The target was glutamyl-tRNA amidotransferase from Candidatus Uhrbacteria.

Target sequence: MSIQEKISEDLKTAMKARQADVVTALRGLQSALKNKQIELQRELEDSEVIDVLKSSSKQLKDALQDFLKAERKDLIEKTQTELDLIAKFLPTPMERTKIREHVVKIATDIGVTTVADMGKLMGAVVKAIGATANGEDVRKEVDDFLKGKKE

Starting minibinder sequence: PPRRSLSRDEAADEFRRAAGEARRALRSGDAPRASLFDLYYPFDRIAASEDFPPEHRRIALRLSSIIYNLARSGRLSPAQRREAEEVIEEARRV

Predicted structure:
């Protein structure tokens, strides 16, 4: 079942359950996906759906900062609910412990042991797991590994 | 929380008020993001509510989509601007 089909099914379920905030969030996602389909003039692959969802998440995180500054608790709650919902359809990001395991293995395989080689290690790790790992988490684990080797 | 059932007159008043606010915000081009989200949620609720006639619900669904894109991206494409004007005019006729 495609991610778009799952979004459609969840929308129908939320409508039957009268979950207004969930319905609102899912309709917003469908609108973003529809706009992308019109741009490409074809149906989306799951990888493209994931890209749209990630972009939507980024836009909502930016909006959340505005609402935090304005102390709009109502919009903070709604935005957080939408962000949580988007995350449900995204692949589970690789946990930092798993990222660490990859960093250790790759560093050993390519012989990287010092912070001077951070770029080399970072590039190799991103190539290996970048599709499934959060980029900030990868950077933090690479930094932690290289600093830990020094200590 | 969901609104309780509305009378026909209350529904018409609510739709007309929201449509007027949306018309001003979409034409001005400088509405703050929080204000656009404040406009988006009422239309999304109207689109889903059987308290409103189907024509109002269809218009509300189109407006909510346009406002959502504007609030999130900060701009409307030329095609979206044309659709916004069409929907605003339809809203005035109901």
């Amino acid at each position: 079942m495609s991610i778009q089909e799952k979004i459609s099914e969840d929308l129908k379920t939320a409508m039957k359950a009268r979950q207004a905030d969930v319905v609102t969030a899912l309709r917003g996602l469908q609108s973003a996906l529809k706009n992308k389909q019109i741009e490409l003039q074809r149906e989306l692959e799951d990888s493209e759906v994931i890209d749209v969802l990630k972009s939507s998440s980024k836009q909502l995180k930016d909006a959340l900062q505005d609402f935090l500054k304005a102390e709009r608790k109502d919009l903070i709650e709604k935005t957080q609910t939408e962000l949580d919902l988007i995350a449900k359809f995204l692949p589970t990001p690789m946990e930092r412990t798993k990222i660490r395991e990859h960093v250790v293995k790759i560093a050993t395989d390519i012989g990287v042991t010092t912070v001077a080689d951070m770029g080399k290690l970072m590039g190799a790790v991103v190539k290996a797991i970048g599709a499934t790992a959060n980029g900030e988490d990868v950077r933090k684990e690479v930094d932690d590994f290289l600093k830990g080797k020094k200590e | 929380p969901p609104r309780r059932s509305l009378s026909r007159d209350e529904a018409a008043d609510e739709f007309r008020r929201a449509a007027g606010e949306a018309r001003r915000a979409l034409r001005s081009g400088d509405a703050p993001r929080a204000s656009l989200f404040d406009l988006y949620y009422p239309f999304d609720r109207i689109a889903a509510s059987e308290d409103f006639p189907p024509e109002h619900r269809r218009i509300a669904l189109r407006l909510s989509s346009i406002i959502y894109n504007l609030a999130r991206s900060g701009r409307l494409s030329p095609a979206q601007r044309r659709e916004a004007e069409e929907v605003i005019e339809e809203a005035r006729r109901v």

All structures and outcomes described here are computed predictions, untested by experiment.

## Design 1: R33L

The starting binder served as the first reference. Its R33, in helix 2, lay against target A63 and formed a salt bridge with target D66. Substituting leucine made binding far less likely, by the model, and no reliable complex emerged. Leucine can pack against a small nonpolar side chain but cannot pair with aspartate, so the missing charge was a plausible cause. R33 was retained.

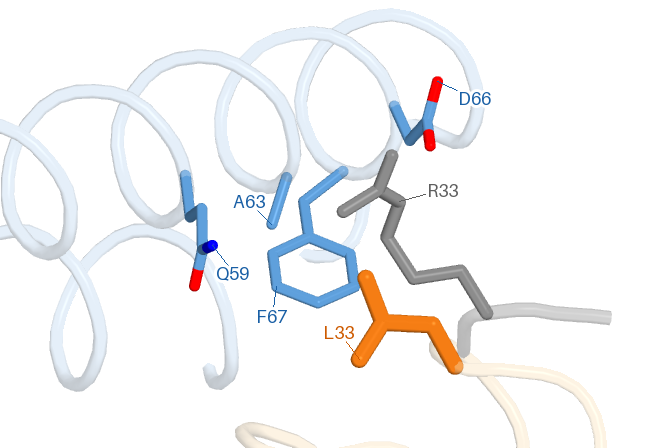
R33L is shown with the old side chain in gray, the new one in orange, and target Q59, A63, D66 and F67 in blue. Dashes in these pictures mark polar contacts in a single prediction; the description keeps to bonds found in a majority of the models.

## Design 2: D38Q

The substitution D38Q neutralized a helix 2 aspartate that paired with target R72 but also sat near the negatively charged target D74. The model judged this design much less likely to bind and could not place it with confidence. The salt bridge had apparently been worth more than any relief from repulsion, and D38 stayed.

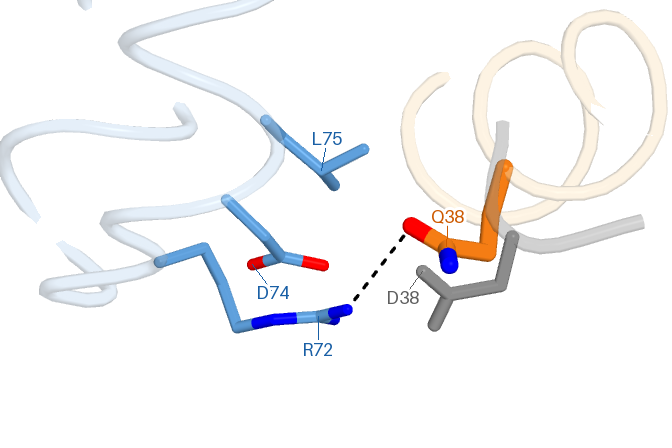
D38Q is shown beside target R72, D74 and L75.

## Design 3: R33W

R33W put a large aromatic ring in place of the arginine that touched target A63 and D66. Predicted binding became far less likely than for the reference, and the binder's position was uncertain. Extra nonpolar surface seemed no replacement for a flexible, charged side chain. The substitution was discarded.

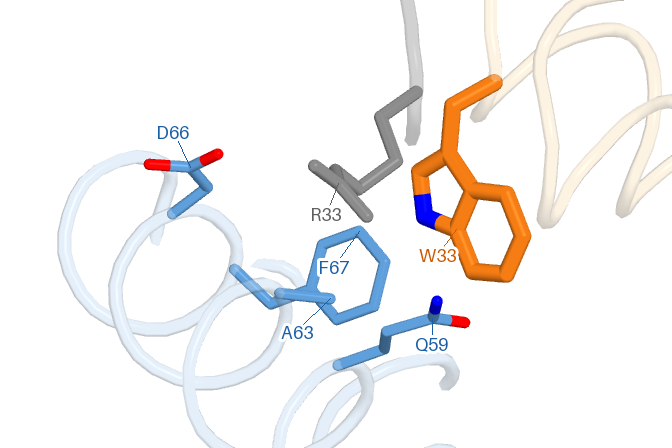
R33W appears with target Q59, A63, D66 and F67.

## Design 4: R33T and L61Y

R33T shortened and neutralized the partner of target A63 and D66, while L61Y enlarged a helix 3 residue that only grazed target R27. By the model, the pair left the binder far less likely to bind, with no dependable arrangement on the target. Loss of the arginine could have accounted for this, although the effect of L61Y was not separated. Neither was kept.

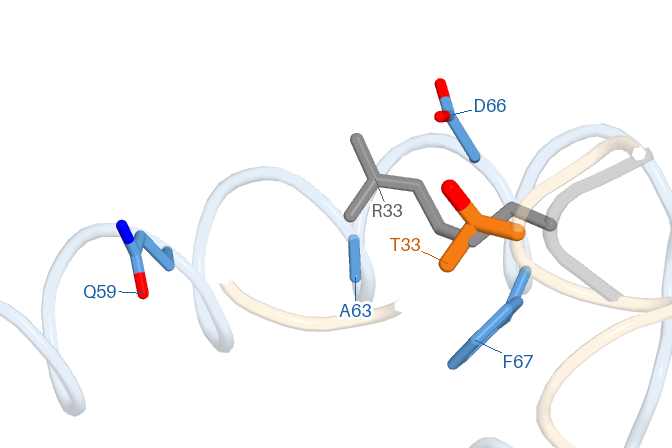
R33T is drawn near target Q59, A63, D66 and F67.

## Design 5: D44S

Binder D44, in helix 2, made a hydrogen bond to target T24 and a salt bridge with target R27. With serine in its place, the design was about as likely to bind as the reference, by the model. S44 lost the salt bridge but kept the hydrogen bond and fitted against target T24. Elsewhere, binder R72 gained a hydrogen bond to target Q59 and lost contact with target L60. These gains and losses may have balanced, and the reference stood.

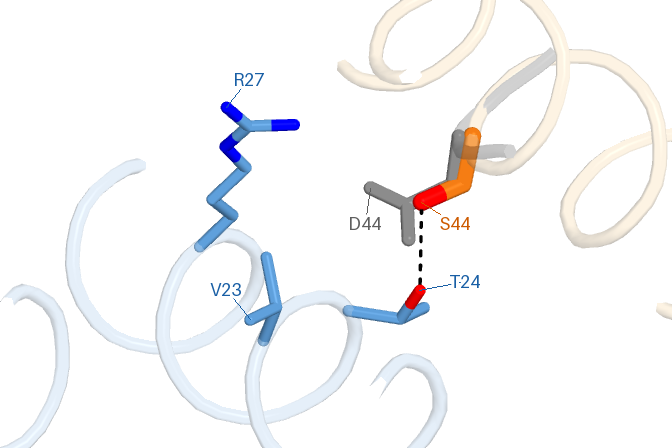
D44S is shown with target V23, T24 and R27.

## Design 6: A34I and S65G

A34I enlarged a helix 2 side chain resting on target F67, and S65G removed a helix 3 side chain that brushed target S31. Together they made the design more likely to bind, by the model. I34 still met target F67, while G65 lay in marginal contact with target S31 and N35. Isoleucine may have covered the aromatic ring more fully, or glycine may have allowed a closer approach, but neither could be credited alone. This design became the reference.

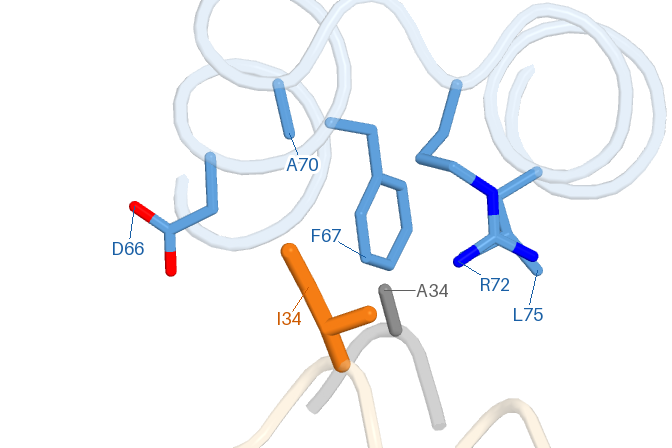
A34I appears among target D66, F67, A70, R72 and L75.

## Design 7: Y68D

Y68D replaced a helix 3 tyrosine that lay against target G28 and E82 and hydrogen-bonded to the latter. The result was far less likely to bind in the model, which found no convincing complex. Glycine leaves room on a helix surface for a broad ring. Aspartate probably failed to fill that room, and may also have repelled target E82. Y68 was kept.

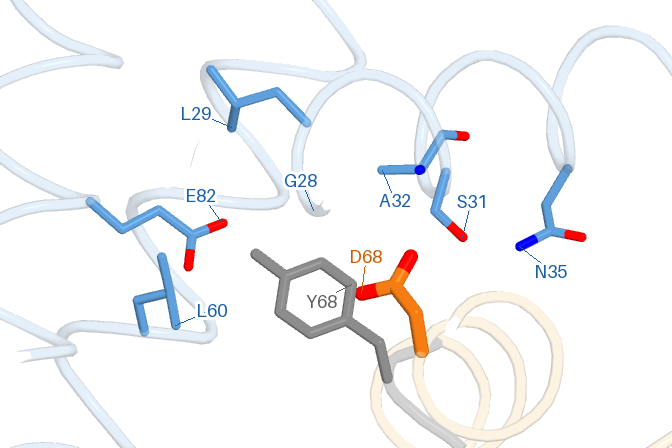
Y68D is overlaid on the reference pose, near target G28, S31, L60 and E82.

## Design 8: R33G

In the updated reference, binder R33 still contacted target A63 and D66, and R33G removed its side chain entirely. Binding was predicted to be far less likely, and no trustworthy placement remained. Glycine can destabilize a helix, but the loss shared by all the substitutions here was arginine's long, positively charged side chain, which offered the simpler explanation. The reference was unchanged.

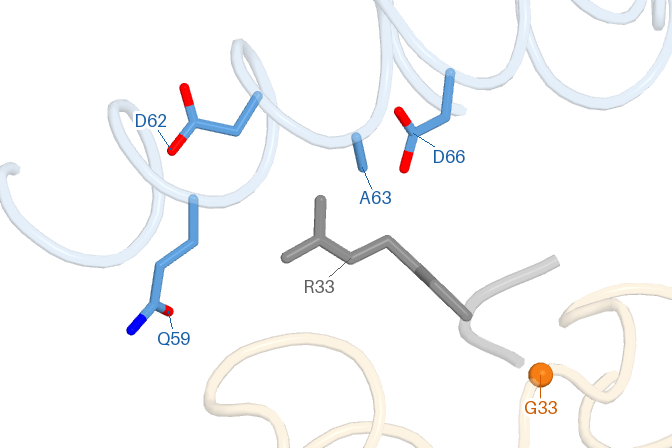
R33G is superimposed on the reference pose beside target Q59, D62, A63 and D66.

## Design 9: N69Q

N69Q added a methylene group to a helix 3 side chain that hydrogen-bonded to target S31. The model rated this design more likely to bind. Q69 gave up that bond and only skimmed target N35, while binder R72 gained contact with target A32. These small shifts did not clearly explain the improvement. N69Q was carried forward in the new reference.

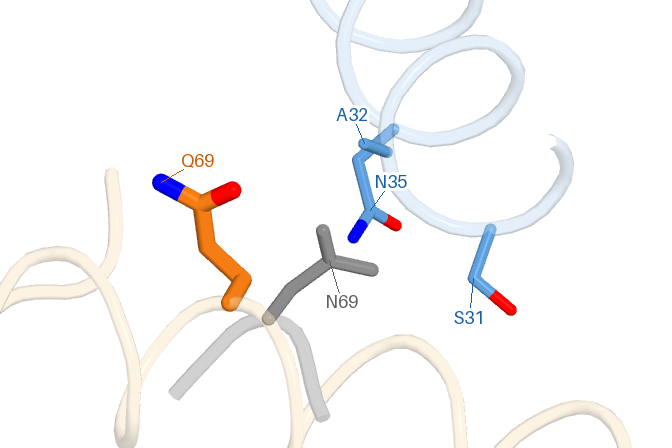
N69Q is drawn with target S31, A32 and N35.

## Design 10: Q80L

Binder Q80, in helix 4, made only glancing contact with target N35. Its substitution by leucine made binding more likely, by the model. L80 nestled against target N35, I38 and E39, and binder S77, in the adjoining loop, now touched and hydrogen-bonded to target E39. Farther away, binder R33 added a salt bridge to target D62, while binder R72 lost its contact with target A32. Leucine probably suited target I38 and the carbon portions of its polar neighbors, helping to seat this end of the binder. The design became the reference.

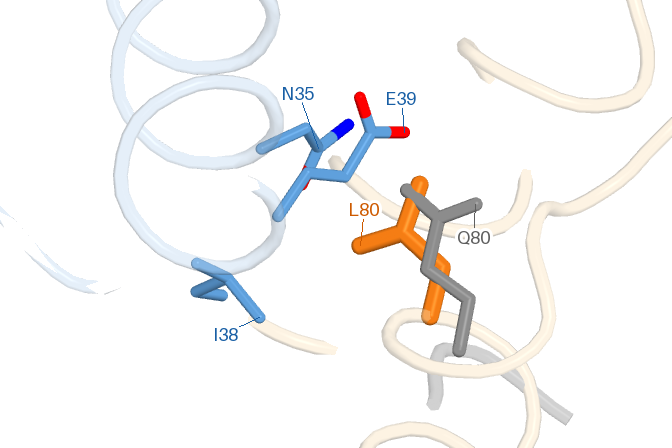
Q80L is shown facing target N35, I38 and E39.

## Design 11: R3N

R3N altered a binder loop residue that had no persistent contact with the target. The predicted likelihood of binding was essentially unchanged. Asparagine made no lasting contact either, consistent with a position outside the interface, and the substitution was not adopted.

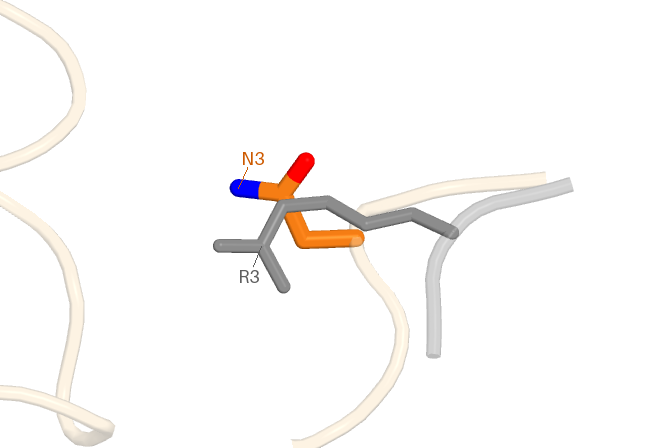
R3N is shown with no target residue near enough to be drawn.

## Design 12: L80F

L80F exchanged the leucine lying against target N35, I38 and E39 for phenylalanine. By the model, this design was far less likely to bind than the reference. F80 still reached target N35 and I38 but no longer E39, and binder S77 lost both its packing and its hydrogen bond with that glutamate. The larger, rigid ring may have displaced the neighboring loop, suggesting that shape mattered as well as hydrophobicity. L80 remained.

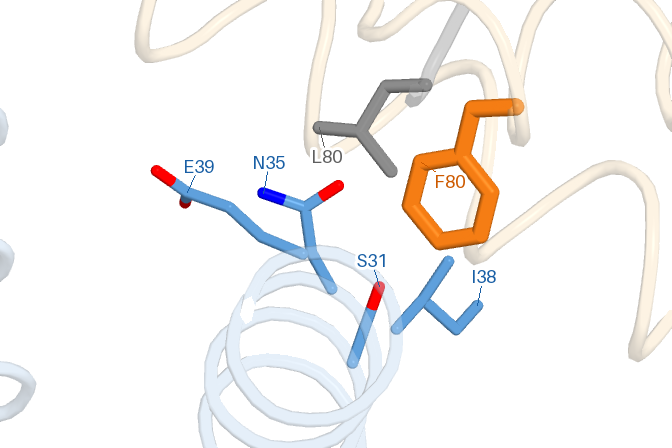
L80F appears beside target S31, N35, I38 and E39.

## Design 13: A79V

The substitution A79V enlarged a helix 4 alanine that rested on target E39. It left the binder neither more nor less likely to bind, by the model. V79 leaned on target I38 instead, apparently trading one contact for another of similar value. The reference kept A79.

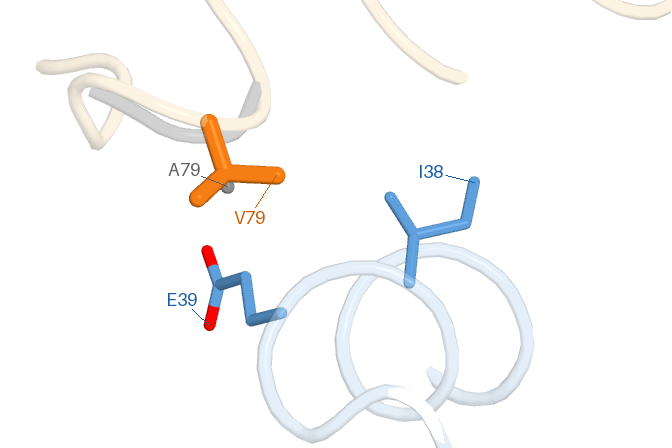
A79V is drawn next to target I38 and E39.

## Design 14: Y68S

Y68S kept a hydroxyl group but removed the ring of the tyrosine that contacted target G28 and E82. Modelled binding became much less likely, and the complex could not be defined reliably. Because neutral serine fared poorly, as aspartate had, charge repulsion could not explain both results. The common loss was more probably tyrosine's bulk and reach, and Y68 was retained.

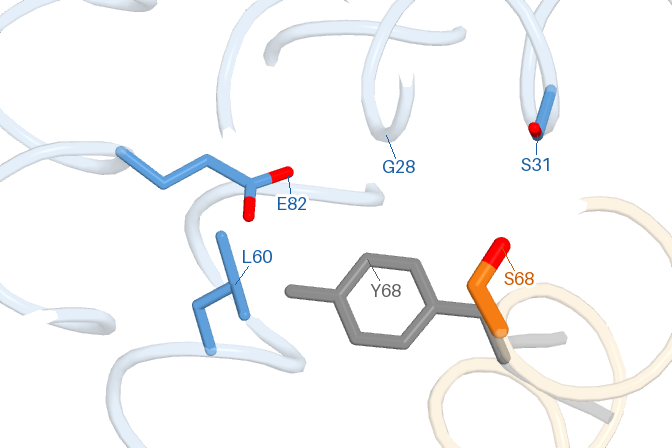
Y68S is shown with target G28, S31, L60 and E82.

## Design 15: R3N and Y40F

R3N, at the loop position lacking stable target contacts, was combined with Y40F, which removed the hydroxyl from a helix 2 tyrosine lightly touching target T24, R27 and G28. The model found the combination far less likely to bind and gave it no secure orientation. Since R3N alone had made little difference, Y40F was the likelier cause, although a joint effect was possible. The tyrosine's faint contacts did not explain so large a loss. Both substitutions were dropped.

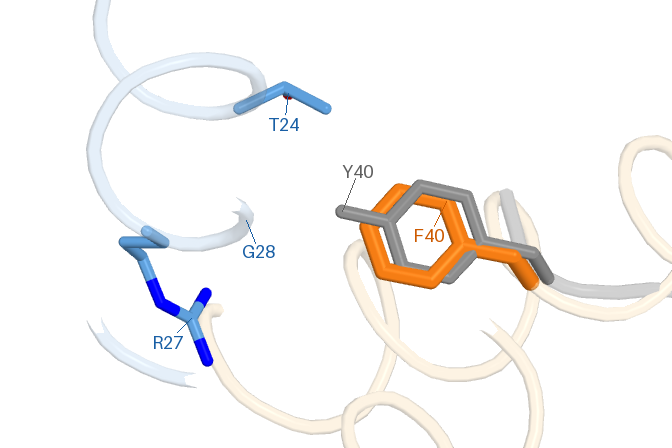
Y40F appears near target T24, R27 and G28.

## Design 16: A48G

A48G removed a helix 2 methyl group that scarcely reached target R27. Binding was about as likely as before, by the model. G48 remained at the fringe of the same residue, suggesting that the methyl had contributed little. The reference was left as it was.

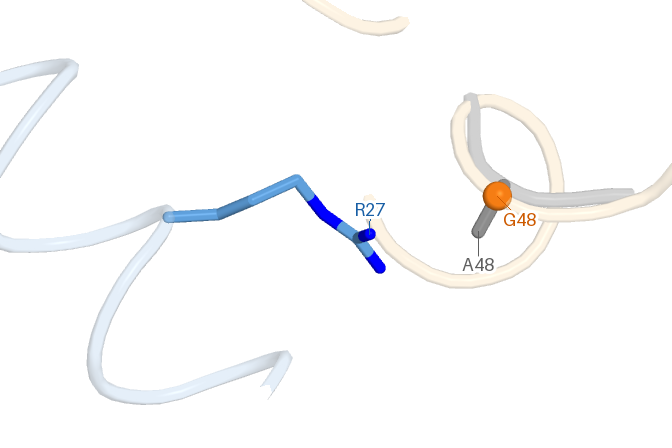
A48G is shown alongside target R27.

## The final design and the target's preferences

The best design overall was design 10, which carried A34I, S65G, N69Q and Q80L. By the model, it was far more likely to bind than the starting binder, and its interface was predicted with confidence.

Final sequence: PPRRSLSRDEAADEFRRAAGEARRALRSGDAPRISLFDLYYPFDRIAASEDFPPEHRRIALRLSGIIYQLARSGRLSPALRREAEEVIEEARRV

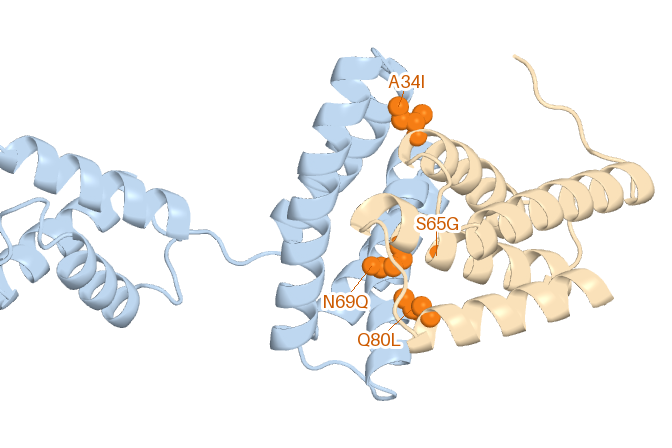
The whole final complex is shown with the target in pale blue, the binder in pale orange, and the side chains that differ from the start as orange spheres.

In binder helix 2, the predictions favored a nonpolar patch flanked by complementary charges. I34 met target F67, F37 covered target L60, A63, F67 and L75, and Y41 lay against target T24, L75 and K78, although neither aromatic residue was varied. Position 33 called for arginine, which reached target D62 and D66, and position 38 for an acid opposite target R72. Position 44 accepted aspartate or serine, both of which hydrogen-bonded to target T24.

In helix 3, the predictions favored tyrosine at position 68, spanning target G28 and E82, and glutamine over asparagine at 69. Binder G65, favored only in combination with I34, made a backbone hydrogen bond to target N35 in the final complex, and binder R72 rested on target Q59 and L60. In helix 4, the preferred residue at position 80 was leucine, which fitted against target N35, I38 and E39 while binder S77 bonded to that glutamate.

Binder positions 3, 48 and 79 tolerated the single substitutions tried. The changes to avoid, by the model, were removing the charge at 33 or 38, putting a small side chain at 68, placing phenylalanine at 80 and, probably, removing the hydroxyl of Y40.